# Designing a minibinder for a DUF3887 domain-containing protein

The target is a DUF3887 domain-containing protein from Uliginosibacterium, or possibly one domain of it.

Target sequence: MRKWIALLALACLLGACTPPVNPDEAEHAVPAFHLAMIEGDFAGIYQRAAPALREAQAQAEFVAGLQKIRARLGEVRGAERMTTTVDGRRATLTYITAYANGAAREEFVIVQEEGQAPQLLRYRLLEPQIP

Starting binder, a helical design of 67 residues: SEAEEAVKRLKKKLEEVKKSGDEEAVEELIRELVKYFIKYKDEKKAGKEIAELIVEAQDLLEELQNQ

Co-folded model of the target and the binder:
Amino acid sequence: MRKWIALLALACLLGACTPPVNPDEAEHAVPAFHLAMIEGDFAGIYQRAAPALREAQAQAEFVAGLQKIRARLGEVRGAERMTTTVDGRRATLTYITAYANGAAREEFVIVQEEGQAPQLLRYRLLEPQIP
Amino acid sequence: SEAEEAVKRLKKKLEEVKKSGDEEAVEELIRELVKYFIKYKDEKKAGKEIAELIVEAQDLLEELQNQ
């Protein structure tokens, strides 16, 4: 086998071994989400989200859901990452978030392609939510 | 530290409400936990520990409510 063919094959193999997403880098989407919630910029959350989120849900429905959460819980006052699961390019992060009106468990699924900003793929407000 | 002493006290309160099974006491403890979580949000170790206590207390409350 010629040396440059072996080098090309090795380069292809190395390229196929893309490392999993770094959850500490992907986590940057969470403070951005919480800041936008504080500012009432729900449309901005939607516009910056991953294409799959935007394809699965109309902006008006997504914005209305977040408005309802903000109206019930108030402003974000603090947050702590509780769990982290990595699966390829996705990180699933759960948080305890203190709001003005109570604590909530939040789940963020973040996708981050190499060299790109992390994007929200899914947000869920988990139960229970206790004032 | 002040934060460490608060965490220790909150852990003790959680053990007490686990024994009593008093749903109202668990709700009150969760409100107290959230208050201290906000107070110590810049203290990474204490913040994490209080958040873990919140999860534990919320799980206990859900369990009691489903009995």

The site lies across the target's strands, around R77 to M82 and I96 to R105, and reaches a loop running from E127 to P131. The binder faces it with helices 2 and 3. Every structure and binding outcome here comes from computation, not measurement.

Each round mutates the working design, meaning the best design so far, and is judged against it.

## Round 1

Q: What's the likely effect of R31K, F37V and I38N together?

A: Likely a large loss in binding. In the starting helix 2, R31 rests against target P131, F37 covers target G78, A79, E80, I96 and A98, and I38 meets target R77 and A98. The variant cannot be placed reliably on the target. Shrinking the aromatic side chain and making its neighbour polar may break up a hydrophobic patch, but the effects cannot be separated. The starting design stays.

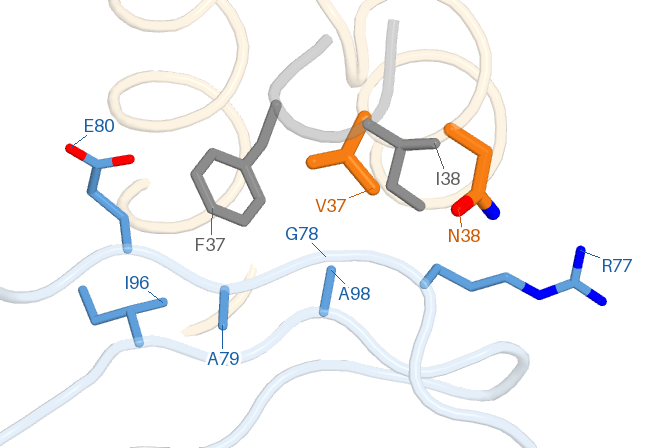
F37V and I38N near target R77 to E80, I96 and A98, with old side chains gray, new ones orange and target residues blue. Only one of the repeated predictions is pictured each time, with dashes for its possible hydrogen bonds; the description keeps to bonds found in a majority of the models.

## Round 2

Q: Is the G47S variant predicted to improve on the working design?

A: Yes, a predicted improvement. G47, in helix 3, only grazes target E80, whereas serine has a hydroxyl and makes a hydrogen bond to that residue. Binder I30 also picks up contact with target Q129. Either change could contribute. G47S is carried forward.

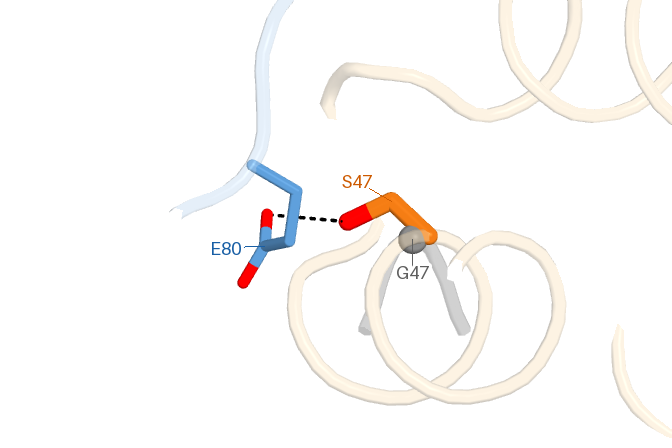
G47S beside target E80.

## Round 3

Q: Is the Q58M variant expected to bind less or more avidly than the working design?

A: Far more avidly, by prediction. Q58, in helix 3, hydrogen bonds to target R105. Methionine instead lies against target A103, A104, R105 and P128, suggesting that a flexible nonpolar chain suits the space between strand and loop. Binder L61 gains target P128, binder I30 moves from target Q129 to I130, and binder V55 loses its packing and backbone hydrogen bond with target R105. Q58M joins the working design.

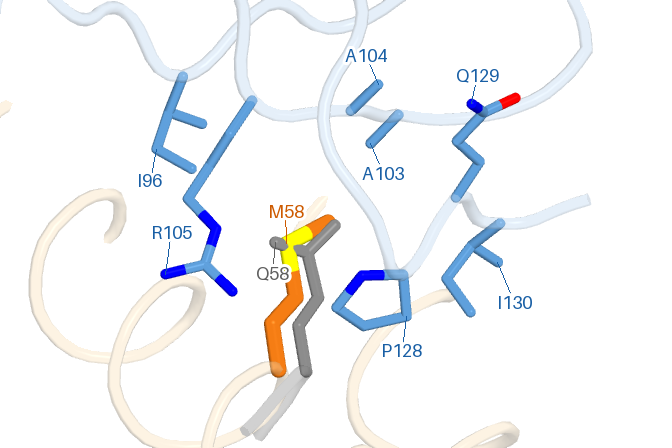
Q58M among target I96, A103 to R105 and P128 to I130.

## Round 4

Q: Up, down or flat: how does K48R affect predicted binding?

A: About flat. K48, in helix 3, leans on target E80 and hydrogen bonds to the backbone of target R81. Arginine keeps these interactions and adds a salt bridge to E80 and contact with target M82. However, binder A51 loses target I96 and binder E52 loses M82, so gains and losses may cancel. The working design is unchanged.

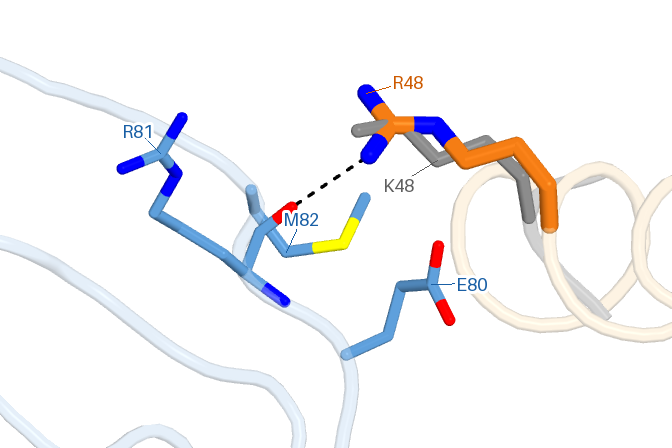
K48R beside target E80, R81 and M82.

## Round 5

Q: Compared with the working design, does the R9E version have improved binding?

A: No, predicted binding is on a par. Position 9 is in helix 1, where neither side chain keeps in touch with the target, which probably explains why reversing the charge matters little. Binder E52 loses target M82 at no evident cost. R9E is not kept.

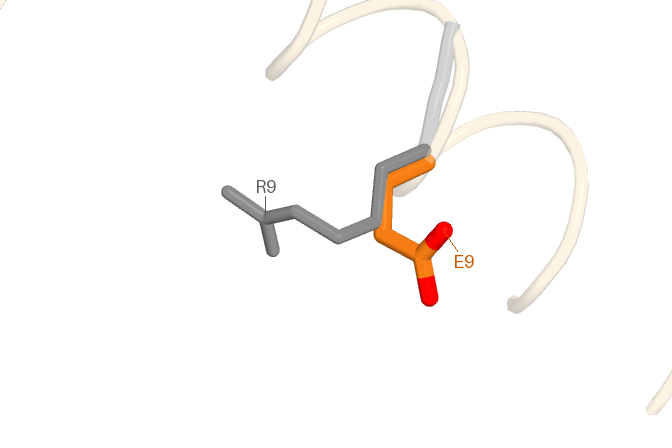
R9E, with no target residue close enough to draw.

## Round 6

Q: Can M58I be regarded as beneficial for engaging the target?

A: No, it is predicted to be strongly detrimental. Isoleucine retains target P128 but gives up methionine's contacts with target A103, A104 and R105, and binder L61 also loses P128. Being hydrophobic is apparently not enough: a shorter chain that branches near the backbone seems unable to span strand and loop. M58 stays.

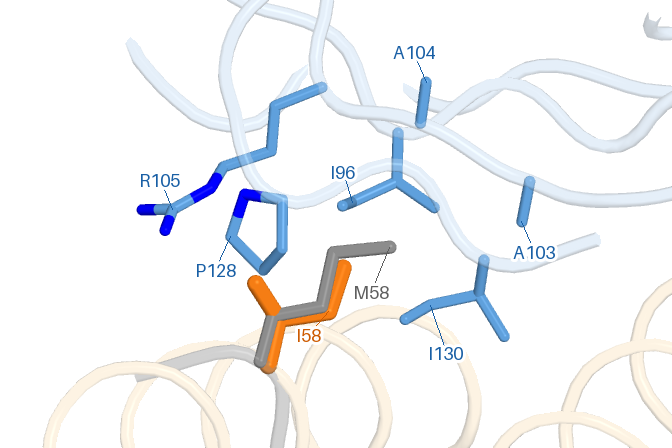
M58I among target I96, A103 to R105, P128 and I130.

## Round 7

Q: What's the likely effect of combining K41F, M58R and D59S?

A: Likely a large loss in binding. In a binder loop, K41 hardly reaches target R77, while F41 settles against target G78, A79 and A98. R58 trades methionine's contacts for packing and a salt bridge with target E127, and S59 gives up aspartate's salt bridge to target R105.

The whole binder shifts: its F37 leaves target G78 and A79 and gains target A103, and its I30 loses target I130. The new interactions apparently cannot replace the old, though no single mutation can be blamed. None is kept.

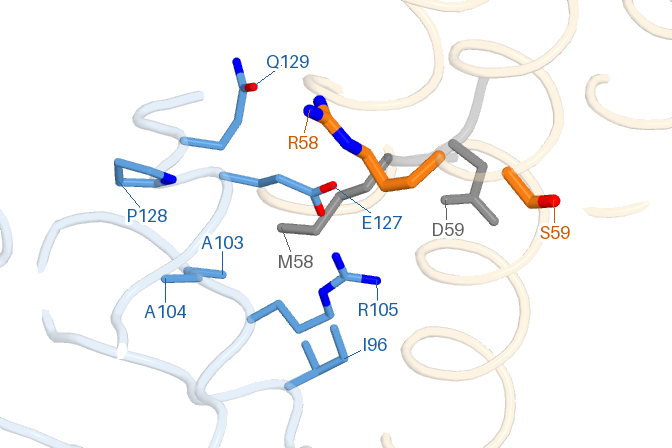
M58R and D59S near target I96, A103 to R105 and E127 to Q129.

## Round 8

Q: Is the F37L variant predicted to be an improvement on the working design?

A: No, a predicted step backward. F37 spreads over target G78, A79, E80, I96 and A98, but leucine merely brushes I96 and A98. Binder V34 gains A98, while binder A51 loses I96. Glycine and alanine leave a strand surface open, and a broad ring probably covers it better than leucine can. F37 stays.

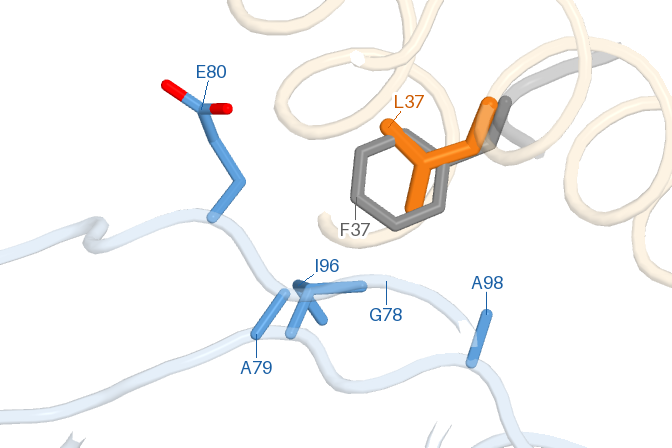
F37L facing target G78, A79, E80, I96 and A98.

## Round 9

Q: Does the K8E variant bind less or more avidly than the working design?

A: About equally avidly, as modelled. Neither lysine nor glutamate at this helix 1 position makes lasting contact with the target, so the charge is probably too remote to matter. Binder E52 again parts from target M82. K8E is set aside.

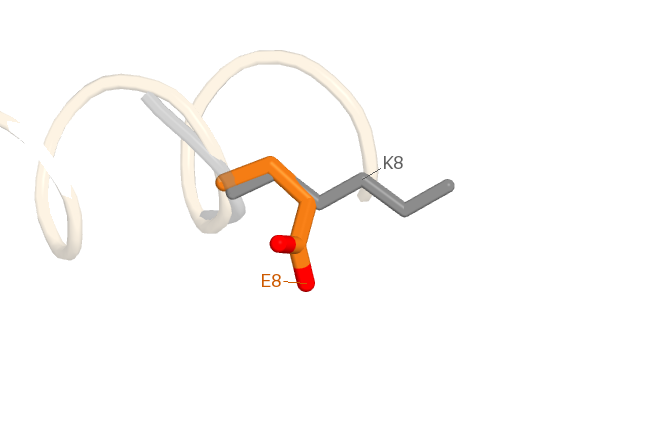
K8E, with no target residue near enough to show.

## Round 10

Q: Up, down or flat: how do I30D, V34S and Q65P together affect predicted binding?

A: Sharply down. In helix 2, I30 sits against target I130 and V34 against target A103, while Q65 in helix 3 skims target P128. The variant has no dependable bound arrangement. Polar replacements may spoil the nonpolar contacts, and proline may disturb the end of its helix, but their shares are unknown. The working design stands.

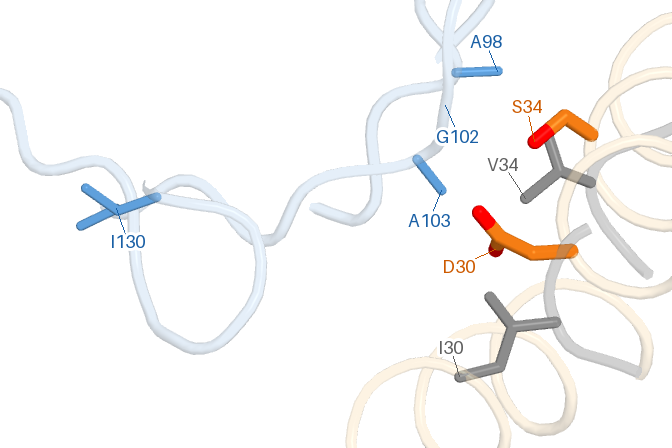
V34S and I30D near target A98, G102, A103 and I130.

## Round 11

Q: Does the version with K41W, A51Y and E62Y have improved binding over the working design?

A: No, predicted binding declines steeply. W41 lies against target R77, which lysine scarcely meets. The small A51 fits against target E80, M82 and I96, whereas Y51 lies over target G78, A79, E80 and A98 and hydrogen bonds to the backbone of E80 and I96. In helix 3, Y62 keeps glutamate's contact with target P128 but loses its salt bridge to target R105.

Binder F37 leaves target G78 and A79 for R77, binder V34 moves from target A103 to G102, and binder E27 gains target I130. Y51 may be competing with F37 for the same surface, though that mutation is not tested alone. All three are dropped.

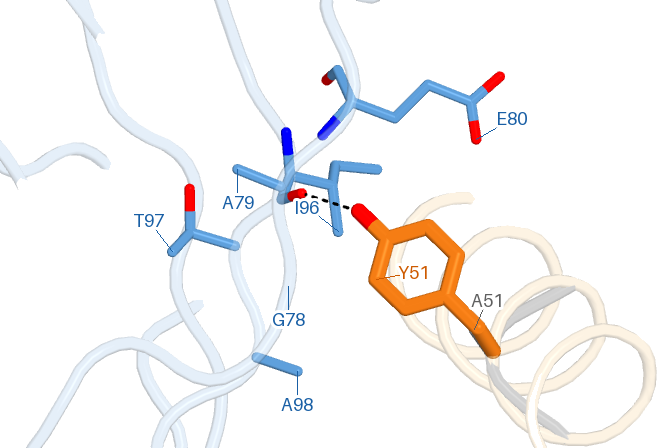
A51Y near target G78 to E80 and I96 to A98, with the old binder laid onto the new pose.

## Round 12

Q: Can E52F, I54F and M58V together be regarded as beneficial for engaging the target?

A: No, the set is predicted to be highly detrimental. Beforehand, in helix 3, E52 contacts target M82, I54 contacts target I96, and M58 spans strand and loop. Afterwards the binder's placement is uncertain. Valine plausibly shares isoleucine's lack of reach at position 58, and the new rings may crowd the interface. The set is discarded.

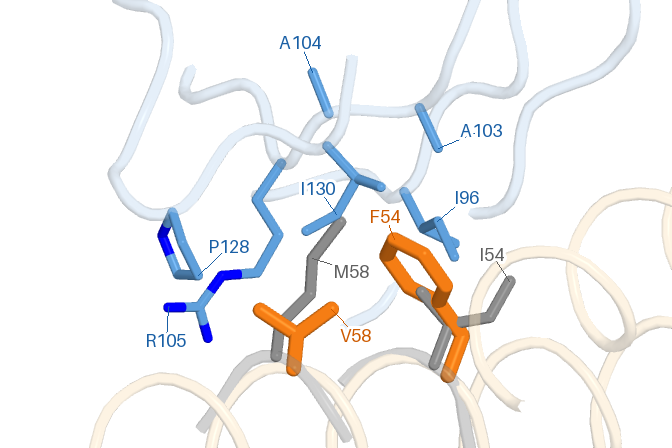
M58V and I54F near target I96, A103 to R105, P128 and I130.

## Round 13

Q: What's the likely effect of F37A with I54G and M58K?

A: Likely a major loss in binding. The mutations remove the ring covering the target's strands, delete the side chain resting on target I96, and put a positive charge where methionine meets target R105. Glycine also tends to weaken helices. Any of these could matter, but there is no trustworthy pose to tell them apart. Nothing is carried forward.

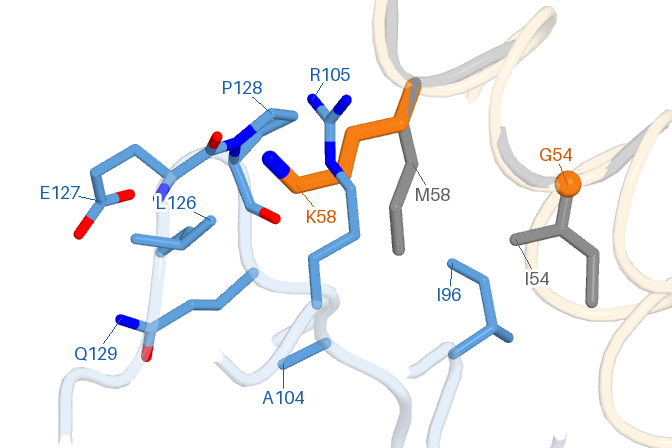
M58K and I54G near target I96, A104, R105 and L126 to Q129, with the variant laid onto the earlier design's pose.

## Round 14

Q: Is the variant with I38Y, I54D and L61E predicted to improve on the working design?

A: No, a large predicted step backward. Binder I38 touches target R77 and A98, binder I54 touches target I96, and binder L61 touches target P128. The variant finds no convincing position on the target. Burying carboxylates against nonpolar residues is probably costly, and tyrosine may be too bulky, although neither idea is isolated here. The working design stays.

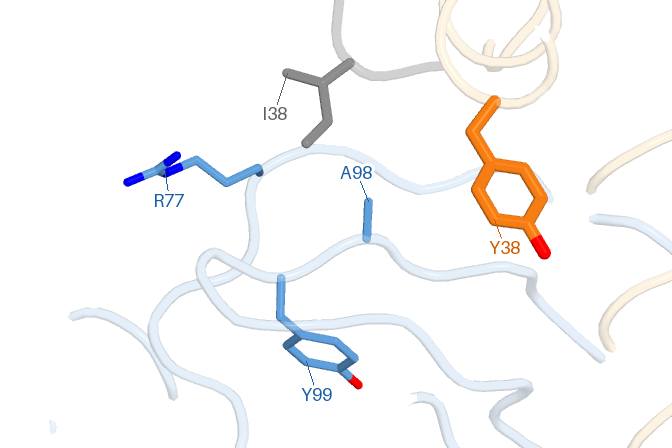
I38Y near target R77, A98 and Y99, with the variant laid onto the earlier design's pose.

## Round 15

Q: Does the variant with V34T, K41R and K48R bind less or more avidly than the working design?

A: More avidly, by prediction. T34, similar in shape to valine, keeps target A103 and adds target A98. R41, like lysine, only grazes target R77. R48 retains lysine's interactions with target E80 and R81 and adds a salt bridge to E80. Elsewhere, binder R31 gains a hydrogen bond to the backbone of target P131, binder S47 loses its bond to E80, and binder E52 loses target M82.

K48R alone makes little difference in round 4, so the gain presumably involves the other mutations or the combination. All three are carried forward.

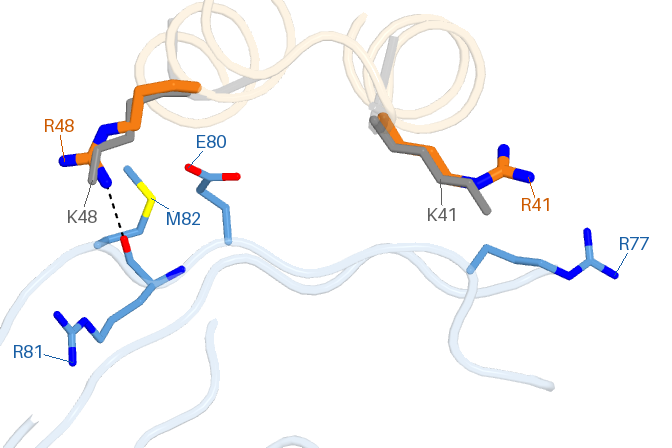
K48R and K41R near target R77, E80, R81 and M82.

## Round 16

Q: Up, down or flat: how does E27L affect predicted binding?

A: Essentially flat. In helix 2, E27 just skims target I130, and leucine makes fuller contact. Binder R31 loses I130, however, so one contact may simply replace another. Binder S47 regains its hydrogen bond to target E80 without evident net benefit. E27L is not kept.

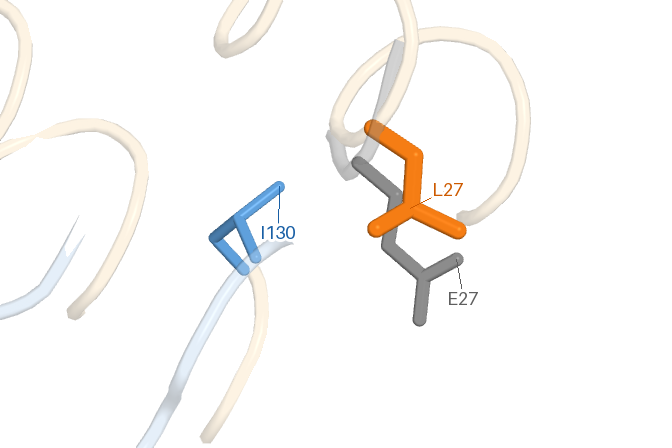
E27L beside target I130.

## The overall best design

The best design comes from round 15 and carries V34T, K41R, G47S, K48R and Q58M. It is predicted to bind far better than the start, and its interface is modelled with confidence.

Final sequence: SEAEEAVKRLKKKLEEVKKSGDEEAVEELIRELTKYFIKYRDEKKASREIAELIVEAMDLLEELQNQ

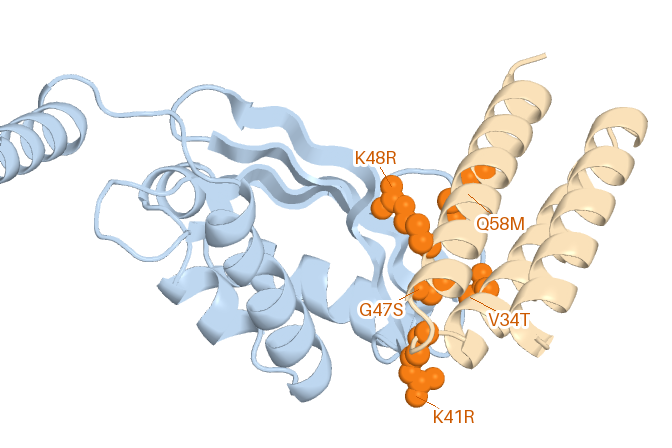
The whole final complex, with the target pale blue, the binder pale orange and side chains that differ from the start as orange spheres.

## What this target wants from a binder

The predictions favor nonpolar coverage of the target's strands and adjoining loop. The clearest evidence is at binder position 58, where long, flexible methionine does far better than glutamine or isoleucine, and position 37, where phenylalanine's ring does better than leucine.

Around these, the favored binder has small A51 and aliphatic I54 and V55 against target I96, I38 against target A98, and I30 and L61 against the target's loop. Position 34 accommodates valine or threonine. Support for these choices comes only from modelled contacts and combined mutations.

Polar interactions complete the interface: binder R48 pairs with target E80, binder D59 with target R105, and binder R31 with the backbone of target P131. Serine is favored over glycine at binder position 47, although its hydrogen bond is absent from the final model.

The predictions argue against shrinking F37 or shortening M58 and, less directly, against bulk at position 51 or charge at positions 30, 54, 58 and 61. Charge reversal at binder position 8 or 9 changes little, and added contacts offer little predicted benefit when they merely replace existing ones.